The target is YkvR, an uncharacterized protein from Bacillus subtilis. The site spans a helix, a neighbouring strand and the loop that follows it.

Target sequence: MKTLRLNNVTLEMAAYQEESEPKRKIAFTLNVTSETYHDIAVLLYEKTFNVEVPERDLAFRGEMTNYSTSLTNLYEPGAVSEFYIEITEIDKNADS

Starting antibody Fv: VH: QVQLQESGPGLVKPSQTLSLTCSFSGFSLSRNNYQVGWIRQPSGKGLEWLAYIGGNGVTDYNPSLKSRLTISKDTSKNQVSLKITSVTAADTAVYFCARHQLFDPDYWGQGTLVTVSS VL: DIQMTQSTSSLSASVGDRVTITCRASQRIYKFLAWYQQKPGKAVKLLIYYAYRLESGVPSRFSGSGSGTDYTLTISSLQQEDFATYFCQQFDDYLMTFGQGTKLEIK

Predicted starting complex, target first:
Amino acid sequence: MKTLRLNNVTLEMAAYQEESEPKRKIAFTLNVTSETYHDIAVLLYEKTFNVEVPERDLAFRGEMTNYSTSLTNLYEPGAVSEFYIEITEIDKNADS
Amino acid sequence: QVQLQESGPGLVKPSQTLSLTCSFSGFSLSRNNYQVGWIRQPSGKGLEWLAYIGGNGVTDYNPSLKSRLTISKDTSKNQVSLKITSVTAADTAVYFCARHQLFDPDYWGQGTLVTVSS
Amino acid sequence: DIQMTQSTSSLSASVGDRVTITCRASQRIYKFLAWYQQKPGKAVKLLIYYAYRLESGVPSRFSGSGSGTDYTLTISSLQQEDFATYFCQQFDDYLMTFGQGTKLEIK
């Protein structure tokens, strides 16, 4: 599907949407397994990201503003959970 | 300021349903999709996670208790509720609600005691 | 389930002491561990997440360390306001489980 980079970590998105009003925002899903969960969790603990979506020629600095998942499915080997994430652009001129 | 406050019945009879409400302020499940959930602490024992619900309505439950738990929300009132069916004395505890941004509850209420007794 | 054990239920120390509180997991948890402070009549406070990262607004005298099954919370110079119960919590097995707590009493 589409490639996403968060803080130079490359991810494959299962779904993708973007909005530009009132701020730039992307919403996406990741397919997470018990084997990938720890790496994804460590990445999400960064909470703010340099966001790149090359197929959309999109790059911005953002913060995670929405998050949804169920983790109980990951108890079973081979299970896949969908992580839904929204990242909203941070004001570039906060230091004006 | 983020604040959460639990409300419960104080006393519940065995075999009945325990209902708890968490009222919160300083954030919203409709605008900021945090998860709000419940953790309990039996007297003299450790904390036990029960459930959480996100602003999009996705729920997650402690598997050992899942058959007795229902978590729900009223987004317009900034409230999250928990029901525990078929209670026994083992359900006597202080019940906390807490906000989860990611995997760790960062803001907690002060707790409400629920006693299951005849 | 991953069981979290805090073998010390109560610990006494004086203001200014260096205090270490330990938590043991029943299996490796790869640093998905947090520490909390609980005071009577007050909301529980998150201190440390991912074993060693200090939550915003928490004093720098608090630190976390450890790996594998053994994790520690350290208070480098105990203050009067640090009298509390401290809990560890893990998230490695997709469940949140907690230690039973260690009550820190100030002499």

All structures and effects here come from computation, not experiment. Numbering is sequential along each chain, and antibody residues are marked heavy or light.

Initially, both chains cover the target helix around Tyr45, while the heavy chain also meets the strand around Tyr67. Each candidate is built on the best design so far, the incumbent, and compared with it.

## Candidate 1

Is predicted binding gained or reduced with heavy Asn56 to Tyr?

Result: Reduced. This CDR-H2 asparagine hydrogen-bonds to target Ser68. A bulky ring may not fit there, but the candidate cannot be placed reliably enough to tell.

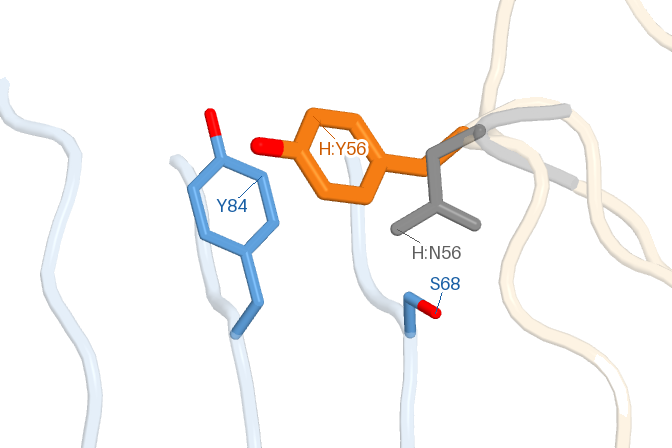
Heavy Asn56 to Tyr, with the old side chain gray, the new one orange, and target Ser68 and Tyr84 blue. These views use one predicted model apiece and draw its polar contacts as dashes; the text follows the consensus of the predictions, so the two can differ.

## Candidate 2

Quick check on heavy Val58 to Asn, heavy His100 to Arg, light Tyr94 to Pro and light Leu95 to Pro: gain, loss, or wash?

Result: A predicted loss. Of these residues, only light Tyr94 in CDR-L3 has substantial contacts, against target Tyr37, Leu71, Leu74 and Tyr75. Losing that ring is a plausible cause, but the new pose is uncertain and no replacement is isolated.

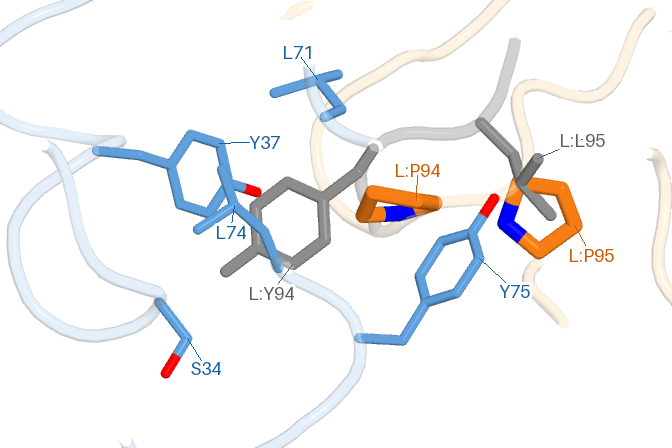
Light Tyr94 to Pro and Leu95 to Pro, with target Ser34, Tyr37, Leu71, Leu74 and Tyr75.

## Candidate 3

Would you keep the heavy Gln101 to Leu variant or drop it?

Result: Drop it; predicted binding suffers. This CDR-H3 glutamine only grazes target Lys47 and Tyr67. Leucine yields no dependable pose, so the contacts leave the loss unexplained.

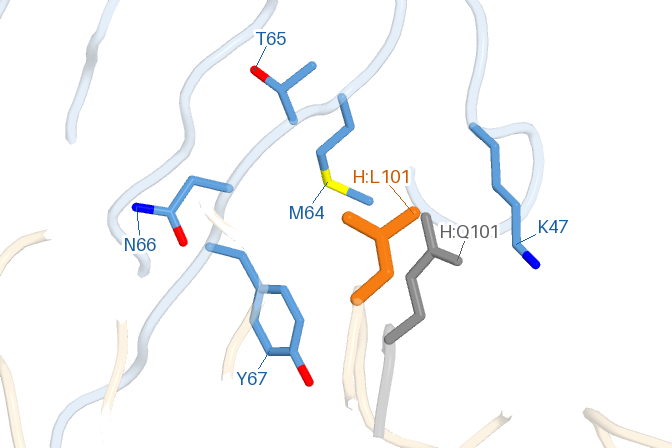
Heavy Gln101 to Leu, with target Lys47 and Met64 through Tyr67.

## Candidate 4

Does heavy Val58 to Tyr strengthen the antibody's hold on the target?

Result: No, modelled binding gets weaker. The CDR-H2 valine brushes target Ser68, Thr69 and Ser70. Tyrosine may crowd this stretch, although its placement is unresolved.

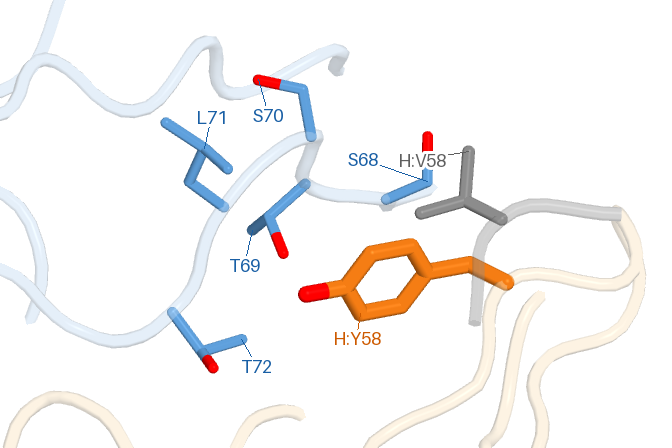
Heavy Val58 to Tyr, with target Ser68 through Thr72.

## Candidate 5

Does heavy Gln101 to Val help or hurt?

Result: It helps predicted binding, and this becomes the incumbent. Like glutamine, valine only skims target Lys47 and Tyr67. The gains lie elsewhere: heavy Gln35 hydrogen-bonds to the target Thr69 backbone, the heavy Thr59 backbone bonds to target Ser70, and light Tyr50 meets target Tyr45. Valine branches closer to the backbone than glutamine or leucine, which may steady the loop.

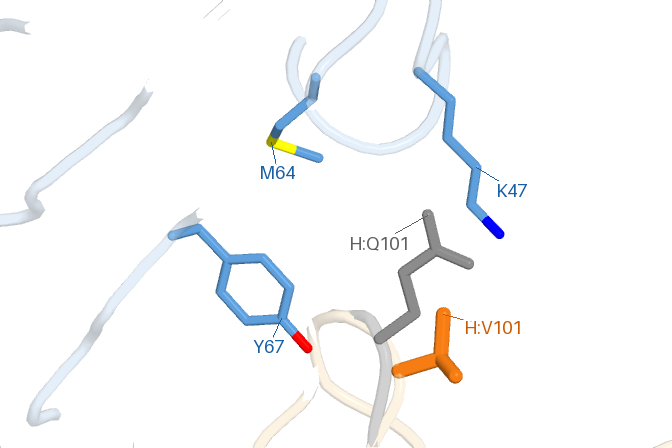
Heavy Gln101 to Val, with target Lys47, Met64 and Tyr67.

## Candidate 6

Is predicted binding gained or reduced with heavy Val101 to Asp?

Result: Reduced. Aspartate rests against target Tyr67 and hydrogen-bonds to it, and CDR-H1 gains bonds to the strand. However, CDR-H2 loses contacts with target Ser68 and Ser70, which may outweigh the local gain.

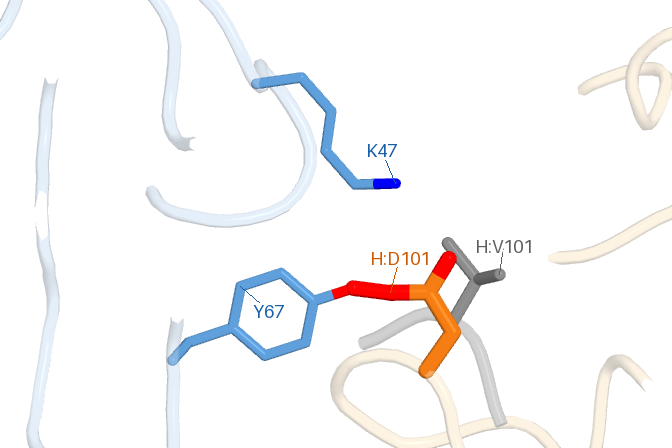
Heavy Val101 to Asp, with target Lys47 and Tyr67.

## Candidate 7

Light Tyr94 to Leu: gain, loss, or wash?

Result: A computed loss. Leucine still covers target Tyr37, Leu71, Leu74 and Tyr75, adding a backbone hydrogen bond to the last, but no longer reaches target Ser34. Although light Glu55 gains a salt bridge with target Lys47, heavy-chain bonds to target Thr69, Ser70 and Thr72 disappear. The larger ring may help seat both chains.

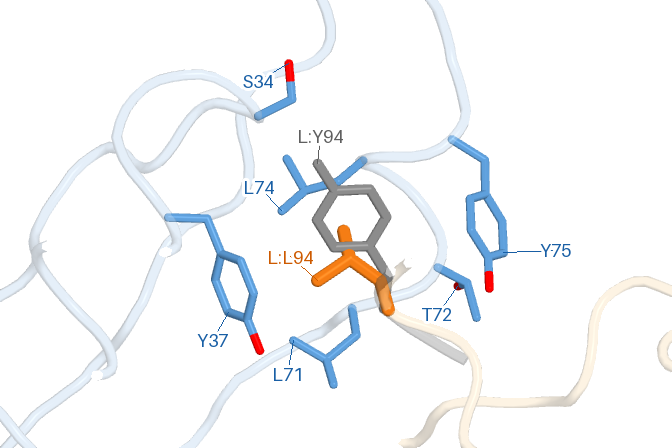
Light Tyr94 to Leu, with target Ser34, Tyr37, Leu71, Thr72, Leu74 and Tyr75.

## Candidate 8

Would you keep or drop a heavy chain combining Asn33 to Leu, Gly54 to Asn, His100 to Arg and Val101 to Asp?

Result: Drop it; binding is expected to suffer. Heavy Asp101 forms a salt bridge with target Lys47, heavy position 33 trades target Thr65 for Met64, and heavy Asn54 hardly reaches the strand. Heavy position 100 loses its backbone hydrogen bond to target Tyr67. The antibody shifts and sheds bonds to target Ser68, Thr69 and Ser70, which may explain the loss.

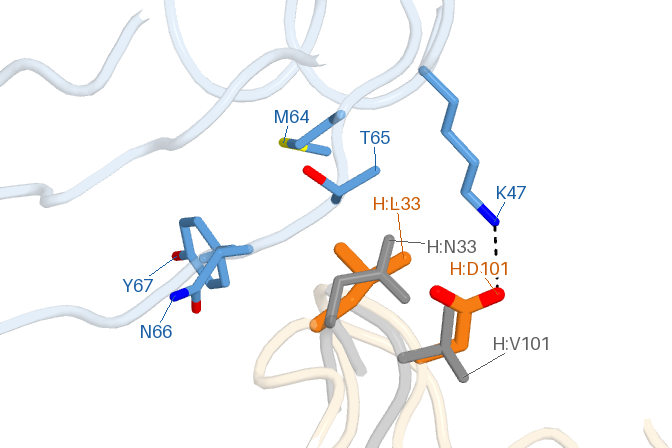
Heavy Asn33 to Leu and Val101 to Asp, with target Lys47 and Met64 through Tyr67.

## Candidate 9

Do heavy Arg31 to Thr, heavy His100 to Arg, heavy Val101 to Leu and light Asp93 to Ser strengthen the hold?

Result: No, predicted binding gets far weaker. In the incumbent, the heavy His100 backbone hydrogen-bonds to target Tyr67 and light Asp93 to target Tyr75, while the other positions make little contact. No reliable pose emerges, and the blame cannot be assigned to one replacement.

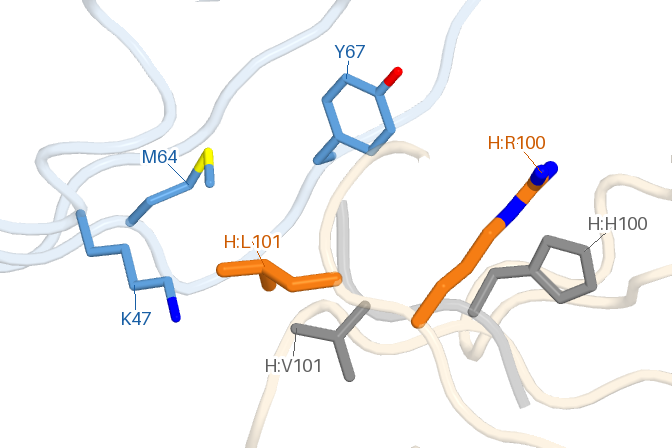
Heavy Val101 to Leu and His100 to Arg, with target Lys47, Met64 and Tyr67.

## Candidate 10

Does light Tyr94 to Gln help or hurt?

Result: It hurts predicted binding badly. Tyrosine lies against the largely hydrophobic patch around target Leu71 and Tyr75. A flexible polar amide probably suits that surface poorly, though the new pose is too uncertain to show it.

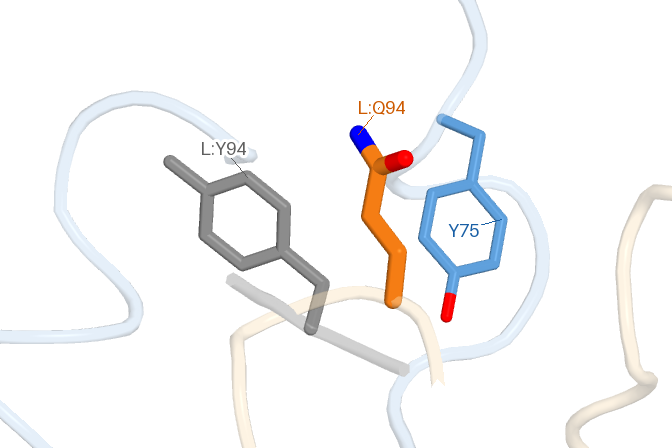
Light Tyr94 to Gln, with target Tyr75 and the old binder overlaid on the new pose.

## Candidate 11

Is predicted binding gained or reduced with heavy Asn56 to Asp?

Result: Greatly reduced. The hydrogen bond to target Ser68 survives and light Arg53 gains contact with target Tyr45, but CDR-H2 loses contacts with target Ser70 and Thr72. Because the side chains are similar in shape, the added negative charge is the likely culprit.

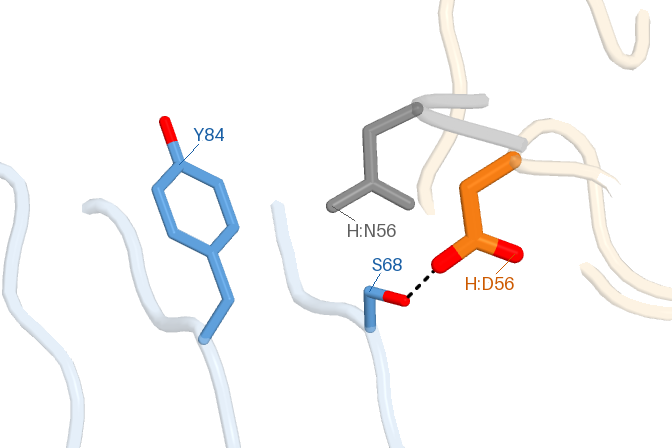
Heavy Asn56 to Asp, with target Ser68 and Tyr84.

## Candidate 12

Quick check on the heavy-chain replacements Asn33 to Leu, Gly54 to Asn, Gly57 to Asp and Val101 to Asp: gain, loss, or wash?

Result: A predicted gain, and all four enter the incumbent. Where heavy Asn33 meets only target Thr65, leucine spreads across target Lys47 and Met64 through Tyr67. Heavy Asn54 hydrogen-bonds to target Ser68, and heavy Asn56 switches its bond to target Asn66. Salt bridges join heavy Asp101 to target Lys47 and heavy Arg31 to target Glu86, while bonds to target Thr69 and Ser70 are lost. Heavy position 57 still makes no lasting contact.

Candidate 8 shares three of these replacements, so the difference lies in keeping heavy His100, adding heavy Asp57, or both.

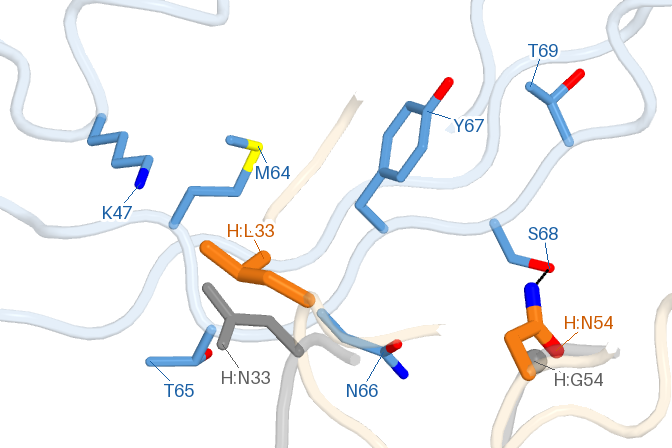
Heavy Asn33 to Leu and Gly54 to Asn, with target Lys47 and Met64 through Thr69.

## Candidate 13

Would you keep the light Phe91 to Val variant or drop it?

Result: Keep it; predicted binding improves slightly, making this the incumbent. Either residue hydrogen-bonds to target Tyr37 through its own backbone, so the ring seems dispensable here. Light Asp93 gains packing against target Tyr75 as light Asp92 loses it against target His38.

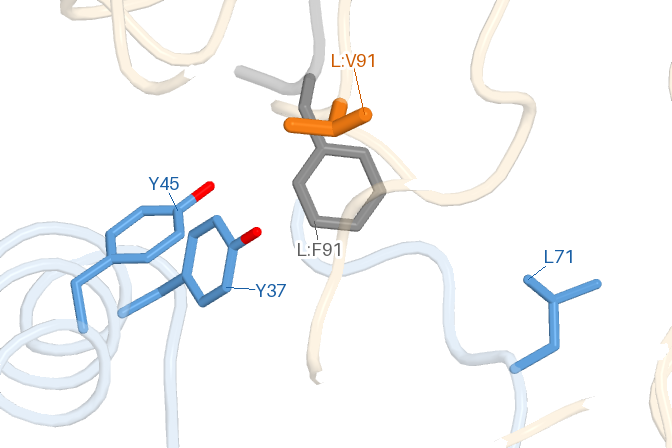
Light Phe91 to Val, with target Tyr37, Tyr45 and Leu71.

## Candidate 14

Does heavy Leu102 to Val strengthen the hold?

Result: No, computed binding stays roughly level, and the incumbent stands. This CDR-H3 leucine touches target Leu44, Tyr45, Met64 and Tyr67, whereas the shorter valine reaches only the last. CDR-H1 also loses contacts. A new salt bridge from light Arg53 to target Glu46, and heavy Asp104 settling against target Tyr45, may compensate.

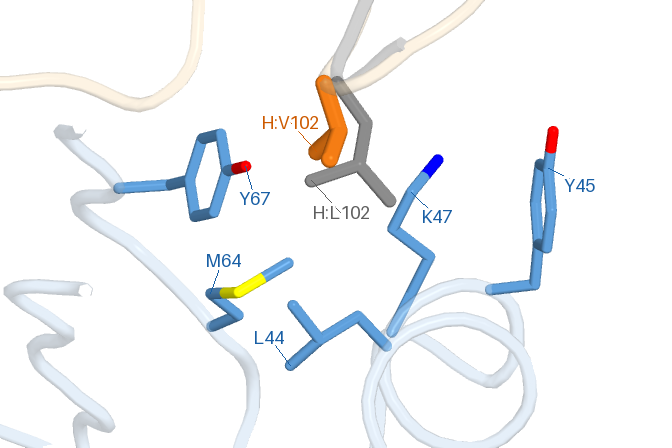
Heavy Leu102 to Val, with target Leu44, Tyr45, Lys47, Met64 and Tyr67.

## What the predictions favor

Candidate 13 is the best overall, with predicted binding far better than the start. It carries heavy Leu33, Asn54, Asp57 and Asp101, plus light Val91.

Final sequence: VH: QVQLQESGPGLVKPSQTLSLTCSFSGFSLSRNLYQVGWIRQPSGKGLEWLAYINGNDVTDYNPSLKSRLTISKDTSKNQVSLKITSVTAADTAVYFCARHDLFDPDYWGQGTLVTVSS VL: DIQMTQSTSSLSASVGDRVTITCRASQRIYKFLAWYQQKPGKAVKLLIYYAYRLESGVPSRFSGSGSGTDYTLTISSLQQEDFATYFCQQVDDYLMTFGQGTKLEIK

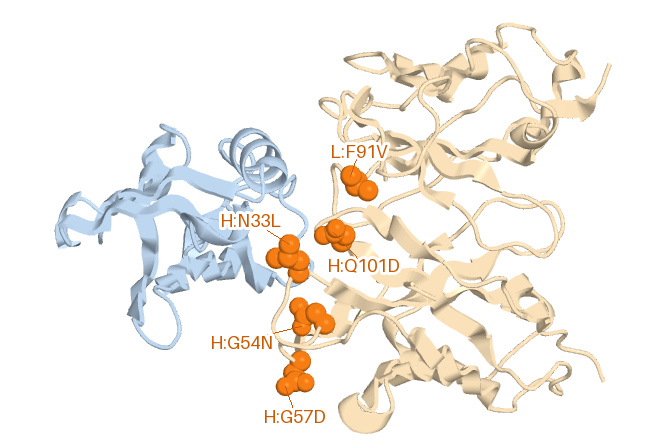
The final complex, with the target pale blue, the binder pale orange and side chains that differ from the start as orange spheres.

Over the target helix, the predictions favor aromatic cover from heavy Phe103 and light Tyr30, Phe32, Tyr49 and Tyr50, though none of these is varied. Leucine or valine serves at heavy 102, and valine suffices at light 91. By the target loop, light 94 does best as tyrosine, while heavy Asp60 and light Asp92 supply hydrogen bonds.

Along the strand, the favored arrangement combines hydrophobic heavy Leu33 with neutral amides at heavy 54 and 56, flanked by heavy Asp101 and Arg31 pairing with target Lys47 and Glu86. The support is for the combination, since heavy Asp101 alone fares worse than valine.

The predictions argue against tyrosine at heavy 56 or 58, leucine at heavy 101 or light 94, and especially aspartate at heavy 56 or glutamine at light 94. Arginine at heavy 100 is also suspect: it appears only in losing candidates, though never by itself.